A lysine juts from one of the target's helices, next to a tyrosine, offering a binder both a positive charge and a long hydrocarbon stem to rest against. The target is an AsnC/Lrp ligand binding domain-containing transcription regulator from Alphaproteobacteria, possibly just one domain of it, and the binder is a 115-residue nanobody. Every structure and binding outcome here comes from computation, and none has been measured.

Target sequence: MICDYVALLDARAVDRRTTVFVEISLSGQADETLAAFEREVSRIPDVLECHLMAGTADYLLKVAAADTDDFARIHRKYLATLPGVAQLQSSFALRTVFKTTALPL

Starting nanobody: QVQLQESGGGLVQAGGSLRLSCAASGSLSDIYAMTWYRQAPGKQREWVATMNSVGNTNYASSVEGRFTLSRDNAKNTVYLQMNSLKPEDTAVYYCNLDEYYRDYWGQGTQVTVSS

The two are predicted to dock like this:
């Protein structure tokens, strides 16, 4: 079953050339804290993925930005203001080696 | 279309306090950030503090503990309470509204802290 259709865009054509992975640790693990964080992060357009992680970080975000200055804006204004955030660690992707949306059937 | 008006600047002695206001006219989107920047003569513009649309805040380390953001949603106004002011805080303070792919700037308000 096909659940959705999306267009694949050239990141350079839409001025979204920078991918940043952001690890987030929250100050608490209460269900209310997680729900508030997840609700607010889902509203941020530049956040393409948000994963609840097993390990040292609580969440992993995939963020699309135009450049490093644009990411600094997103980080300062929208990521650092998420509820319950204790730590943020950003890792810039230098190059996307490959990416696929096709599931093996 | 949004317009921003800053007010509350002035001259104050070191150790004193001022409260800046940034009033937004027009309709705000559901997702925005209101930010204060400052710029001293001959210096680069410096980020000071940001409040998002749900009221969460982020502060520059140089002002944390001394400056506090608050808001009045009925008036679409964000306030910057500046306490324990230092001569280094002397600058023109600008209000910025970021509605993601649109941003708006106020005209600035002068803050001068004398020793």
């Amino acid at each position: 079953m096909i659940c959705d259709y999306v267009a694949l865009l050239d990141a350079r054509a839409v001025d979204r050339r920078t991918t940043v992975f952001v690890e987030i640790s929250l100050s608490g693990q209460a269900d209310e804290t997680l729900a508030a964080f997840e609700r607010e992060v889902s509203r941020i357009p530049d956040v393409l993925e948000c994963h609840l992680m097993a390990g040292t970080a609580d969440y992993l975000l995939k963020v699309a930005a135009a450049d490093t200055d644009d990411f600094a804006r997103i980080h300062r204004k929208y990521l650092a203001t998420l509820p319950g955030v204790a730590q943020l660690q950003s890792s810039f992707a230098l190059r996307t080696v490959f990416k696929t949306t096709a599931l093996p059937l | 279309q949004v317009q921003l008006q800053e007010s509350g600047g002035g001259l104050v002695q070191a150790g004193g306090s001022l409260r800046l206001s940034c009033a937004a006219s027009g309709s705000l989107s559901d997702i925005y950030a209101m930010t204060w920047y400052r710029q001293a003569p001959g210096k680069q513009r410096e980020w000071v503090a940001t409040m998002n649309s749900v009221g969460n805040t982020n502060y520059a380390s140089s002002v944390e503990g001394r400056f506090t953001l608050s808001r009045d949603n009925a008036k679409n106004t964000v306030y910057l309470q500046m306490n324990s002011l230092k001569p280094e805080d002397t600058a023109v303070y600008y209000c910025n509204l970021d509605e993601y792919y649109r941003d708006y700037w106020g005209q600035g308000t002068q803050v001068t802290v004398s020793s």

Residues are numbered sequentially along each chain, not by an antibody scheme. That lysine and tyrosine are Lys77 and Tyr78. Around them, the target presents Glu40, Arg43, Arg73 and Arg76 on helices, with loops running from Ile44 to Asp46 and from Ala80 to Pro83. The nanobody meets this surface with its binding loops, CDR1, CDR2 and CDR3, and part of its framework.

Each step mutates the reference, meaning the best design so far, and is compared with it. Mutations are always in the nanobody.

## Step 1: Asn52Met

Would Asn52Met tighten or loosen the grip on the target?

Prediction: Loosen it, by a lot. In the reference, CDR2's Asn52 rests against the target's Thr81 and hydrogen-bonds to its side chain and backbone. With methionine, no reliable pose emerges. The longer, nonpolar side chain probably cannot replace the amide's bonds. The starting design remains the reference.

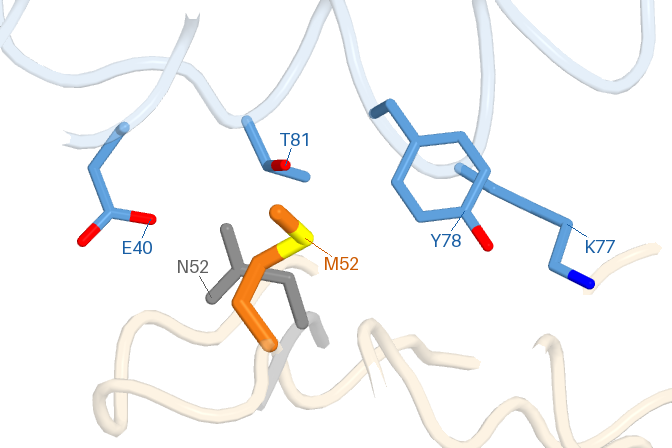
Asn52Met near Glu40, Lys77, Tyr78 and Thr81, with the old side chain in gray, the new one in orange and target residues in blue. These views use one predicted model apiece and draw its polar contacts as dashes; some don't hold up in repeat predictions, and the text doesn't count them.

## Step 2: Val54Ile and Asn56Tyr

Does the variant with Val54Ile and Asn56Tyr hold on to the target more tightly?

Prediction: Seemingly yes. In CDR2, Ile54 lies against the target's Glu40, as valine did. Tyr56 gives up asparagine's hydrogen bond to the target's Thr81 backbone, but keeps touching Thr81 and reaches Pro83. Added nonpolar contact may explain the gain, though this step cannot divide the credit. Both mutations enter the reference.

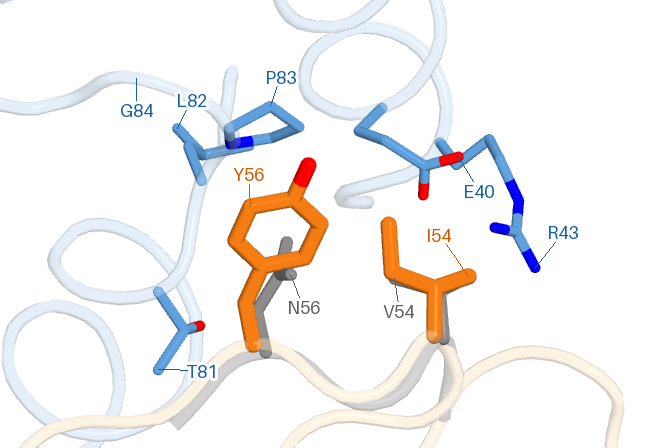
Val54Ile and Asn56Tyr near the target's Glu40, Arg43, Thr81 and Pro83.

## Step 3: Asp98Asn

Would Asp98Asn be a gain or a loss for binding to the target?

Prediction: A large loss. CDR3's Asp98 forms salt bridges with the target's Arg73 and Lys77, hydrogen-bonds to Tyr78, and nestles against Lys77 and Tyr78. Asparagine has nearly the same shape but no charge, and the variant cannot be placed with confidence. This suggests that the negative charge matters, and the reference keeps Asp98.

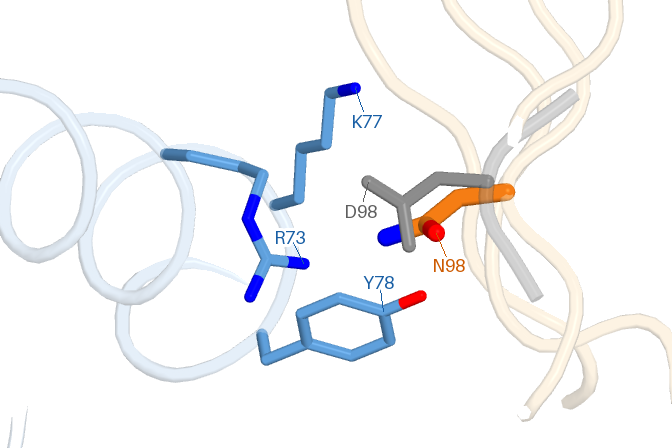
Asp98Asn, overlaid on the reference pose, with the target's Arg73, Lys77 and Tyr78.

## Step 4: Tyr56Ile

Is the Tyr56Ile variant predicted to be the better binder here?

Prediction: Yes, predicted better. Ile56 sits against the target's Thr81 and Pro83, just as tyrosine did, so the contacts alone do not explain the gain. A compact hydrophobic side chain may simply fit this loop more snugly than a broad ring. Ile56 is carried forward.

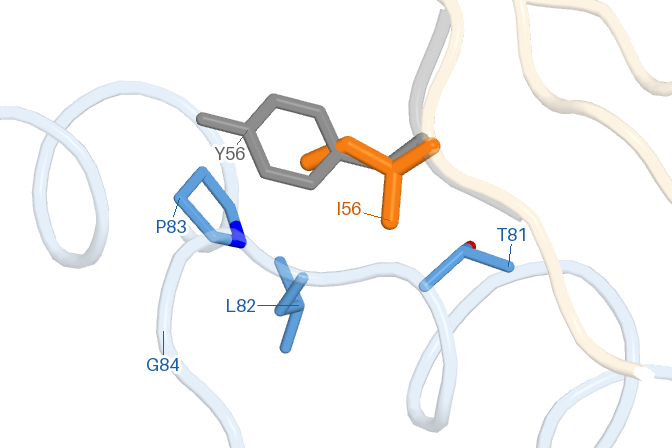
Tyr56Ile beside the target's Thr81, Leu82, Pro83 and Gly84.

## Step 5: Asp98Leu

Would Asp98Leu strengthen or weaken the hold on the target?

Prediction: Weaken it greatly. Leucine branches much as aspartate does, but its tip can form neither the salt bridges to the target's Arg73 and Lys77 nor a hydrogen bond to Tyr78. The modelled complex has no dependable arrangement, plausibly because those positive charges are left facing hydrocarbon. Asp98 stays.

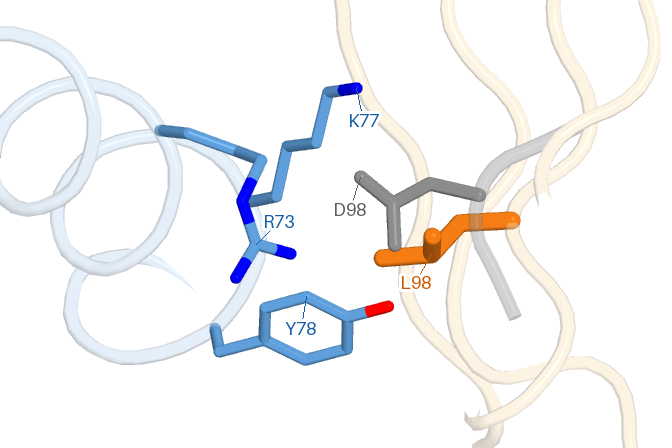
Asp98Leu, overlaid on the reference pose, with the target's Arg73, Lys77 and Tyr78.

## Step 6: Asp98Asn with Ile56 in place

Does the Asp98Asn variant hold on more tightly in this background?

Prediction: Seemingly not; its grip loosens sharply. As in step 3, the charge that pairs with the target's Arg73 and Lys77 is gone and the pose is uncertain. Isoleucine at position 56 apparently cannot compensate, and the reference is unchanged.

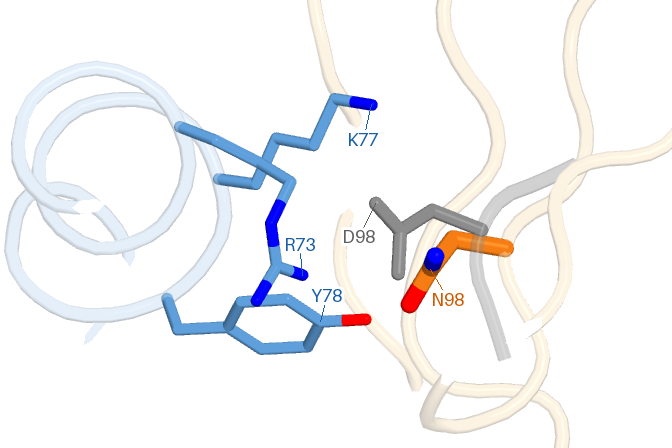
Asp98Asn, overlaid on the pose of the Ile56 reference, with the target's Arg73, Lys77 and Tyr78.

## Step 7: Ile56Val

Would Ile56Val be a gain or a loss for binding?

Prediction: A large loss. Valine, one carbon shorter, still touches the target's Thr81 but no longer reaches Pro83. The nanobody's Ile54 picks up contact with Pro83 instead. Reach from position 56 seems to matter, although so small a change in contacts hardly explains the size of the drop. Ile56 stays.

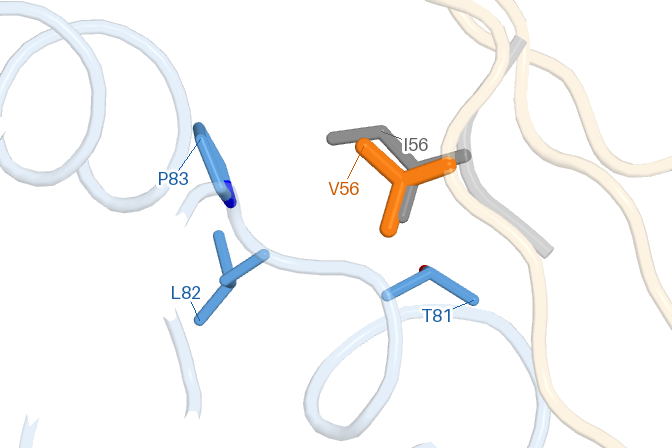
Ile56Val beside the target's Thr81, Leu82 and Pro83.

## Step 8: Ile54Val

Is the Ile54Val variant predicted to be the better binder?

Prediction: No, predicted worse. Ile54 rests on the target's Glu40, whereas valine in this background only grazes Glu40 and Arg43. Even glutamate has a hydrocarbon stem, which isoleucine's extra carbon probably helps to cover. This reversal isolates part of step 2 and supports keeping Ile54.

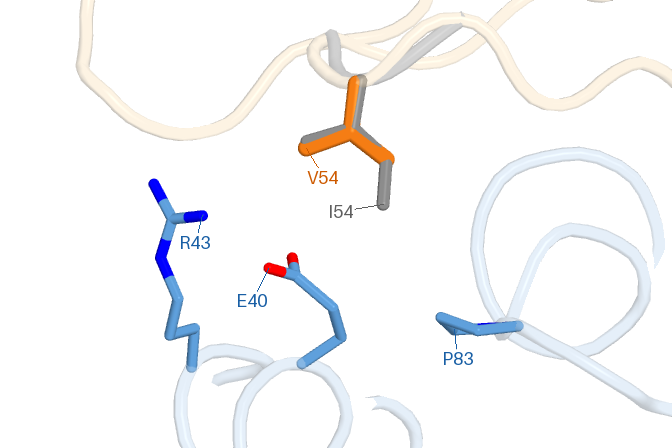
Ile54Val near the target's Glu40, Arg43 and Pro83.

## Step 9: Asn52Thr

Would Asn52Thr tighten or loosen the grip?

Prediction: Loosen it severely. Threonine is polar, yet like methionine it yields no trustworthy pose. Its short, branched side chain probably cannot reproduce asparagine's bonds to the side chain and backbone of the target's Thr81. Geometry seems to count as well as polarity, and Asn52 is retained.

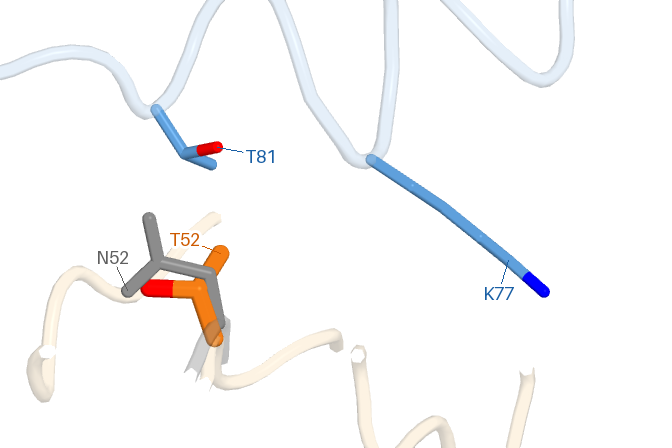
Asn52Thr near the target's Lys77 and Thr81.

## Step 10: Ile56Asn

Does the Ile56Asn variant cling to the target more tightly?

Prediction: Seemingly not; its grip loosens. Asparagine touches the target's Thr81 and regains the starting design's hydrogen bond to that residue's backbone. It loses Pro83, which the nanobody's Ile54 again takes up. The bond may explain why asparagine costs less than valine, but it does not appear to match isoleucine's fit. Ile56 remains.

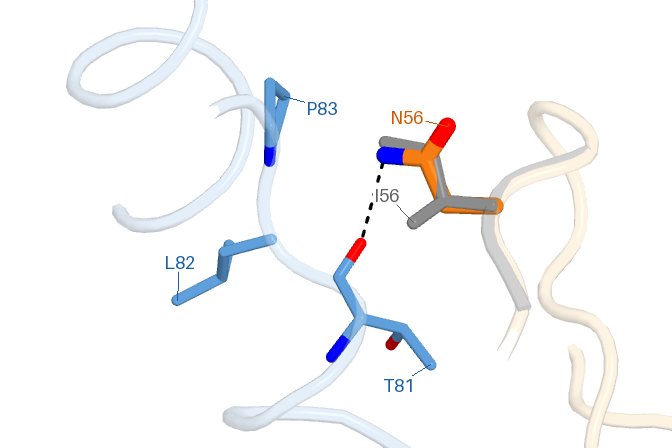
Ile56Asn beside the target's Thr81, Leu82 and Pro83.

## Step 11: Tyr100Val

Would Tyr100Val count as a gain or a loss for binding?

Prediction: A heavy loss. CDR3's Tyr100 lies against the target's Ile44, Pro45, Asp46 and Tyr78, and hydrogen-bonds to Asp46. With valine, the nanobody finds no convincing placement. The ring and hydroxyl disappear together, so either or both could be responsible. The reference keeps Tyr100.

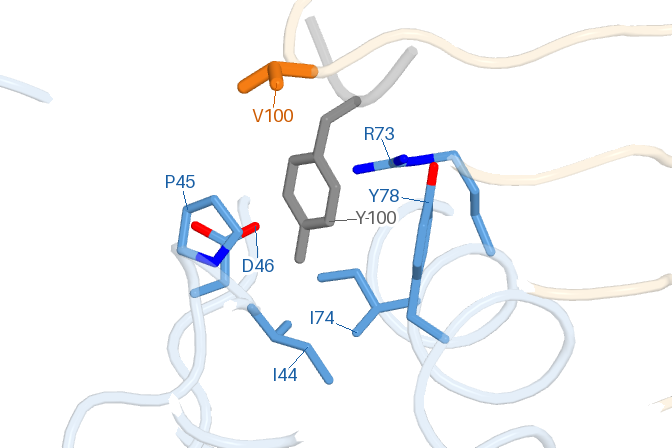
Tyr100Val, overlaid on the reference pose, with the target's Ile44, Pro45, Asp46 and Tyr78.

## Step 12: Ile56Gln

Is the Ile56Gln variant predicted to bind better?

Prediction: No, predicted far worse. Glutamine replaces isoleucine's nonpolar contact with the target's Thr81 and Pro83 with a flexible, polar side chain, and the pose becomes unreliable. Length alone is apparently not enough, and its amide may sit too far out to bond as asparagine's does. Ile56 stays.

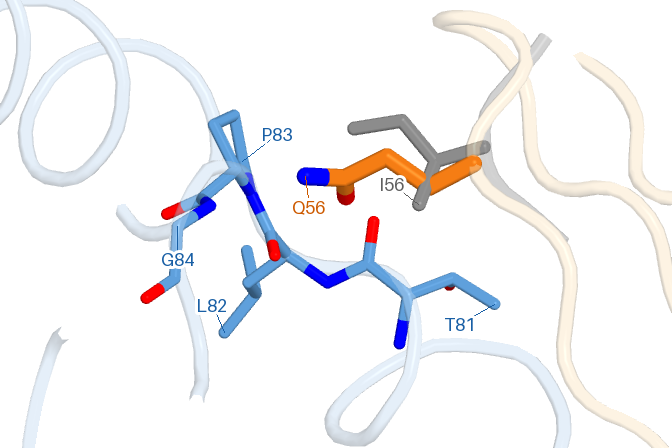
Ile56Gln, overlaid on the reference pose, with the target's Thr81, Leu82, Pro83 and Gly84.

## Step 13: Ile56Val and Asp98Pro

Would Ile56Val and Asp98Pro together tighten or loosen the grip?

Prediction: Loosen it greatly. No dependable pose is found. Valine shortens the side chain facing the target's Thr81 and Pro83. Proline removes the charge facing Arg73 and Lys77, and it constrains the CDR3 backbone. Ile56Val alone is already very costly in the models, so proline's share is unknown. Neither mutation is kept.

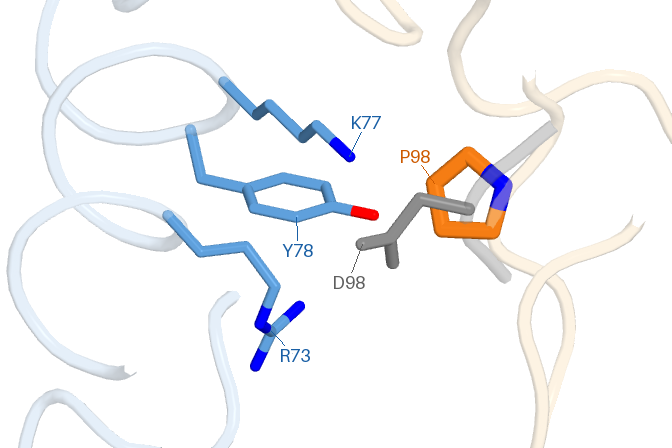
Asp98Pro, overlaid on the reference pose, with the target's Arg73, Lys77 and Tyr78.

## Step 14: Tyr32Arg and Asn52Thr

Does the variant with Tyr32Arg and Asn52Thr hold on more tightly?

Prediction: Seemingly not; its grip is much looser. CDR1's Tyr32 only brushes the target's Tyr78, while Asn52 bonds to Thr81, and the variant's placement is unresolved. Arginine adds positive charge near an already positive site, but Asn52Thr alone gives a similar outcome, so little can be inferred about position 32. Both mutations are dropped.

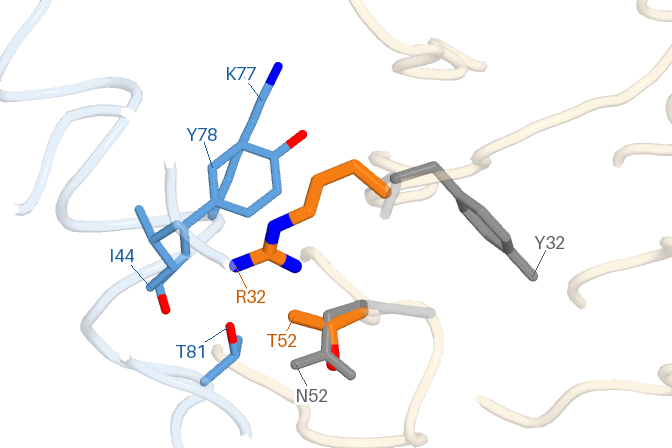
Tyr32Arg and Asn52Thr, overlaid on the reference pose, with the target's Ile44, Lys77, Tyr78 and Thr81.

## Step 15: Ile31Phe

Would Ile31Phe be a gain or a loss for binding to the target?

Prediction: A gain. In CDR1, Phe31 keeps isoleucine's contacts with the target's Arg43 and Tyr78 and also reaches Ile44. Elsewhere, the nanobody's Asp30 gains a salt bridge to Arg43, its framework Tyr37 meets Lys77, and its Tyr100 adds a backbone hydrogen bond to Tyr78. The ring may fill this patch better and help its neighbors settle. Phe31 joins the reference.

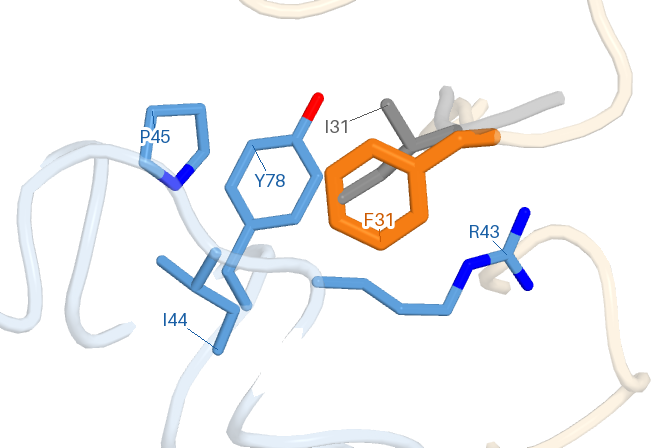
Ile31Phe among the target's Arg43, Ile44, Pro45 and Tyr78.

## Step 16: Ile54Tyr and Tyr101Val

Is the variant with Ile54Tyr and Tyr101Val predicted to be the better binder?

Prediction: No, predicted worse. Tyr54 stays against the target's Glu40 and adds a hydrogen bond to it. In CDR3, however, Tyr101 rests on the target's Pro45, whereas valine makes no lasting contact. The nanobody's Asp30 also loses its backbone hydrogen bond to Arg43, and its Asn58 loses touch with Ala80. These losses may outweigh the new bond, but neither mutation can be singled out. The reference stands.

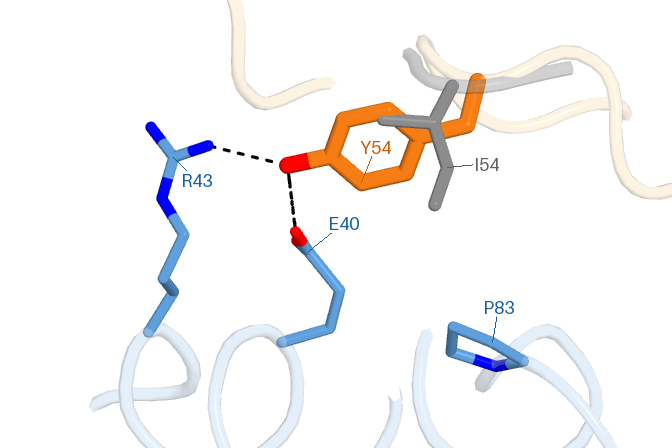
Ile54Tyr near the target's Glu40, Arg43 and Pro83.

## What this target wants

The best design overall comes from step 15 and differs from the start by Ile31Phe, Val54Ile and Asn56Ile. It is predicted to bind far better than the starting nanobody, with a confidently modelled interface.

Final nanobody: QVQLQESGGGLVQAGGSLRLSCAASGSLSDFYAMTWYRQAPGKQREWVATMNSIGITNYASSVEGRFTLSRDNAKNTVYLQMNSLKPEDTAVYYCNLDEYYRDYWGQGTQVTVSS

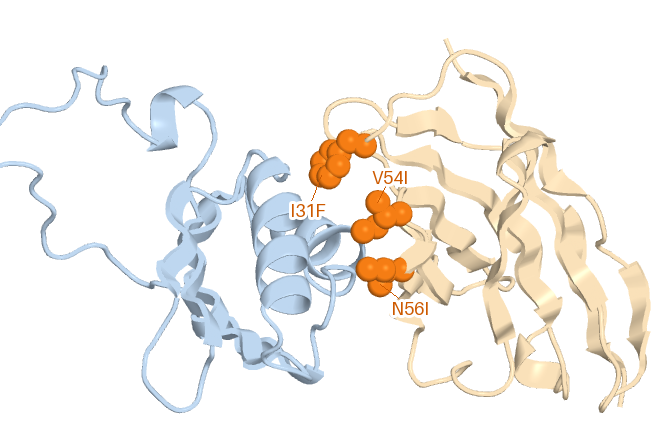
The whole final complex, with the target in pale blue, the nanobody in pale orange and the side chains that differ from the start as orange spheres.

At the core, the predictions favor keeping the nanobody's Asp98 as a negative charge facing the target's Arg73 and Lys77. They also favor Asn52, whose amide bonds to Thr81, and Tyr100, which spans the Ile44 to Asp46 loop and Tyr78. The nanobody's Ala33, Thr35, Tyr37, Thr50 and Asn96 surround Lys77 as well, and its Trp47 and Asn58 meet Arg76, though none of these is tested.

Around that core, the predictions favor well-fitted hydrophobic side chains: phenylalanine at 31 against the target's Arg43, Ile44 and Tyr78, isoleucine at 54 against Glu40, and isoleucine at 56 against Thr81 and Pro83. Size alone is a poor guide, since isoleucine is preferred over both tyrosine and valine at 56.

The predictions argue against neutralizing position 98, replacing the amide at 52, shrinking the side chains at 54, 56 or 100, and putting an amide at 56. They also suggest caution about trading snug nonpolar contact for an extra hydrogen bond.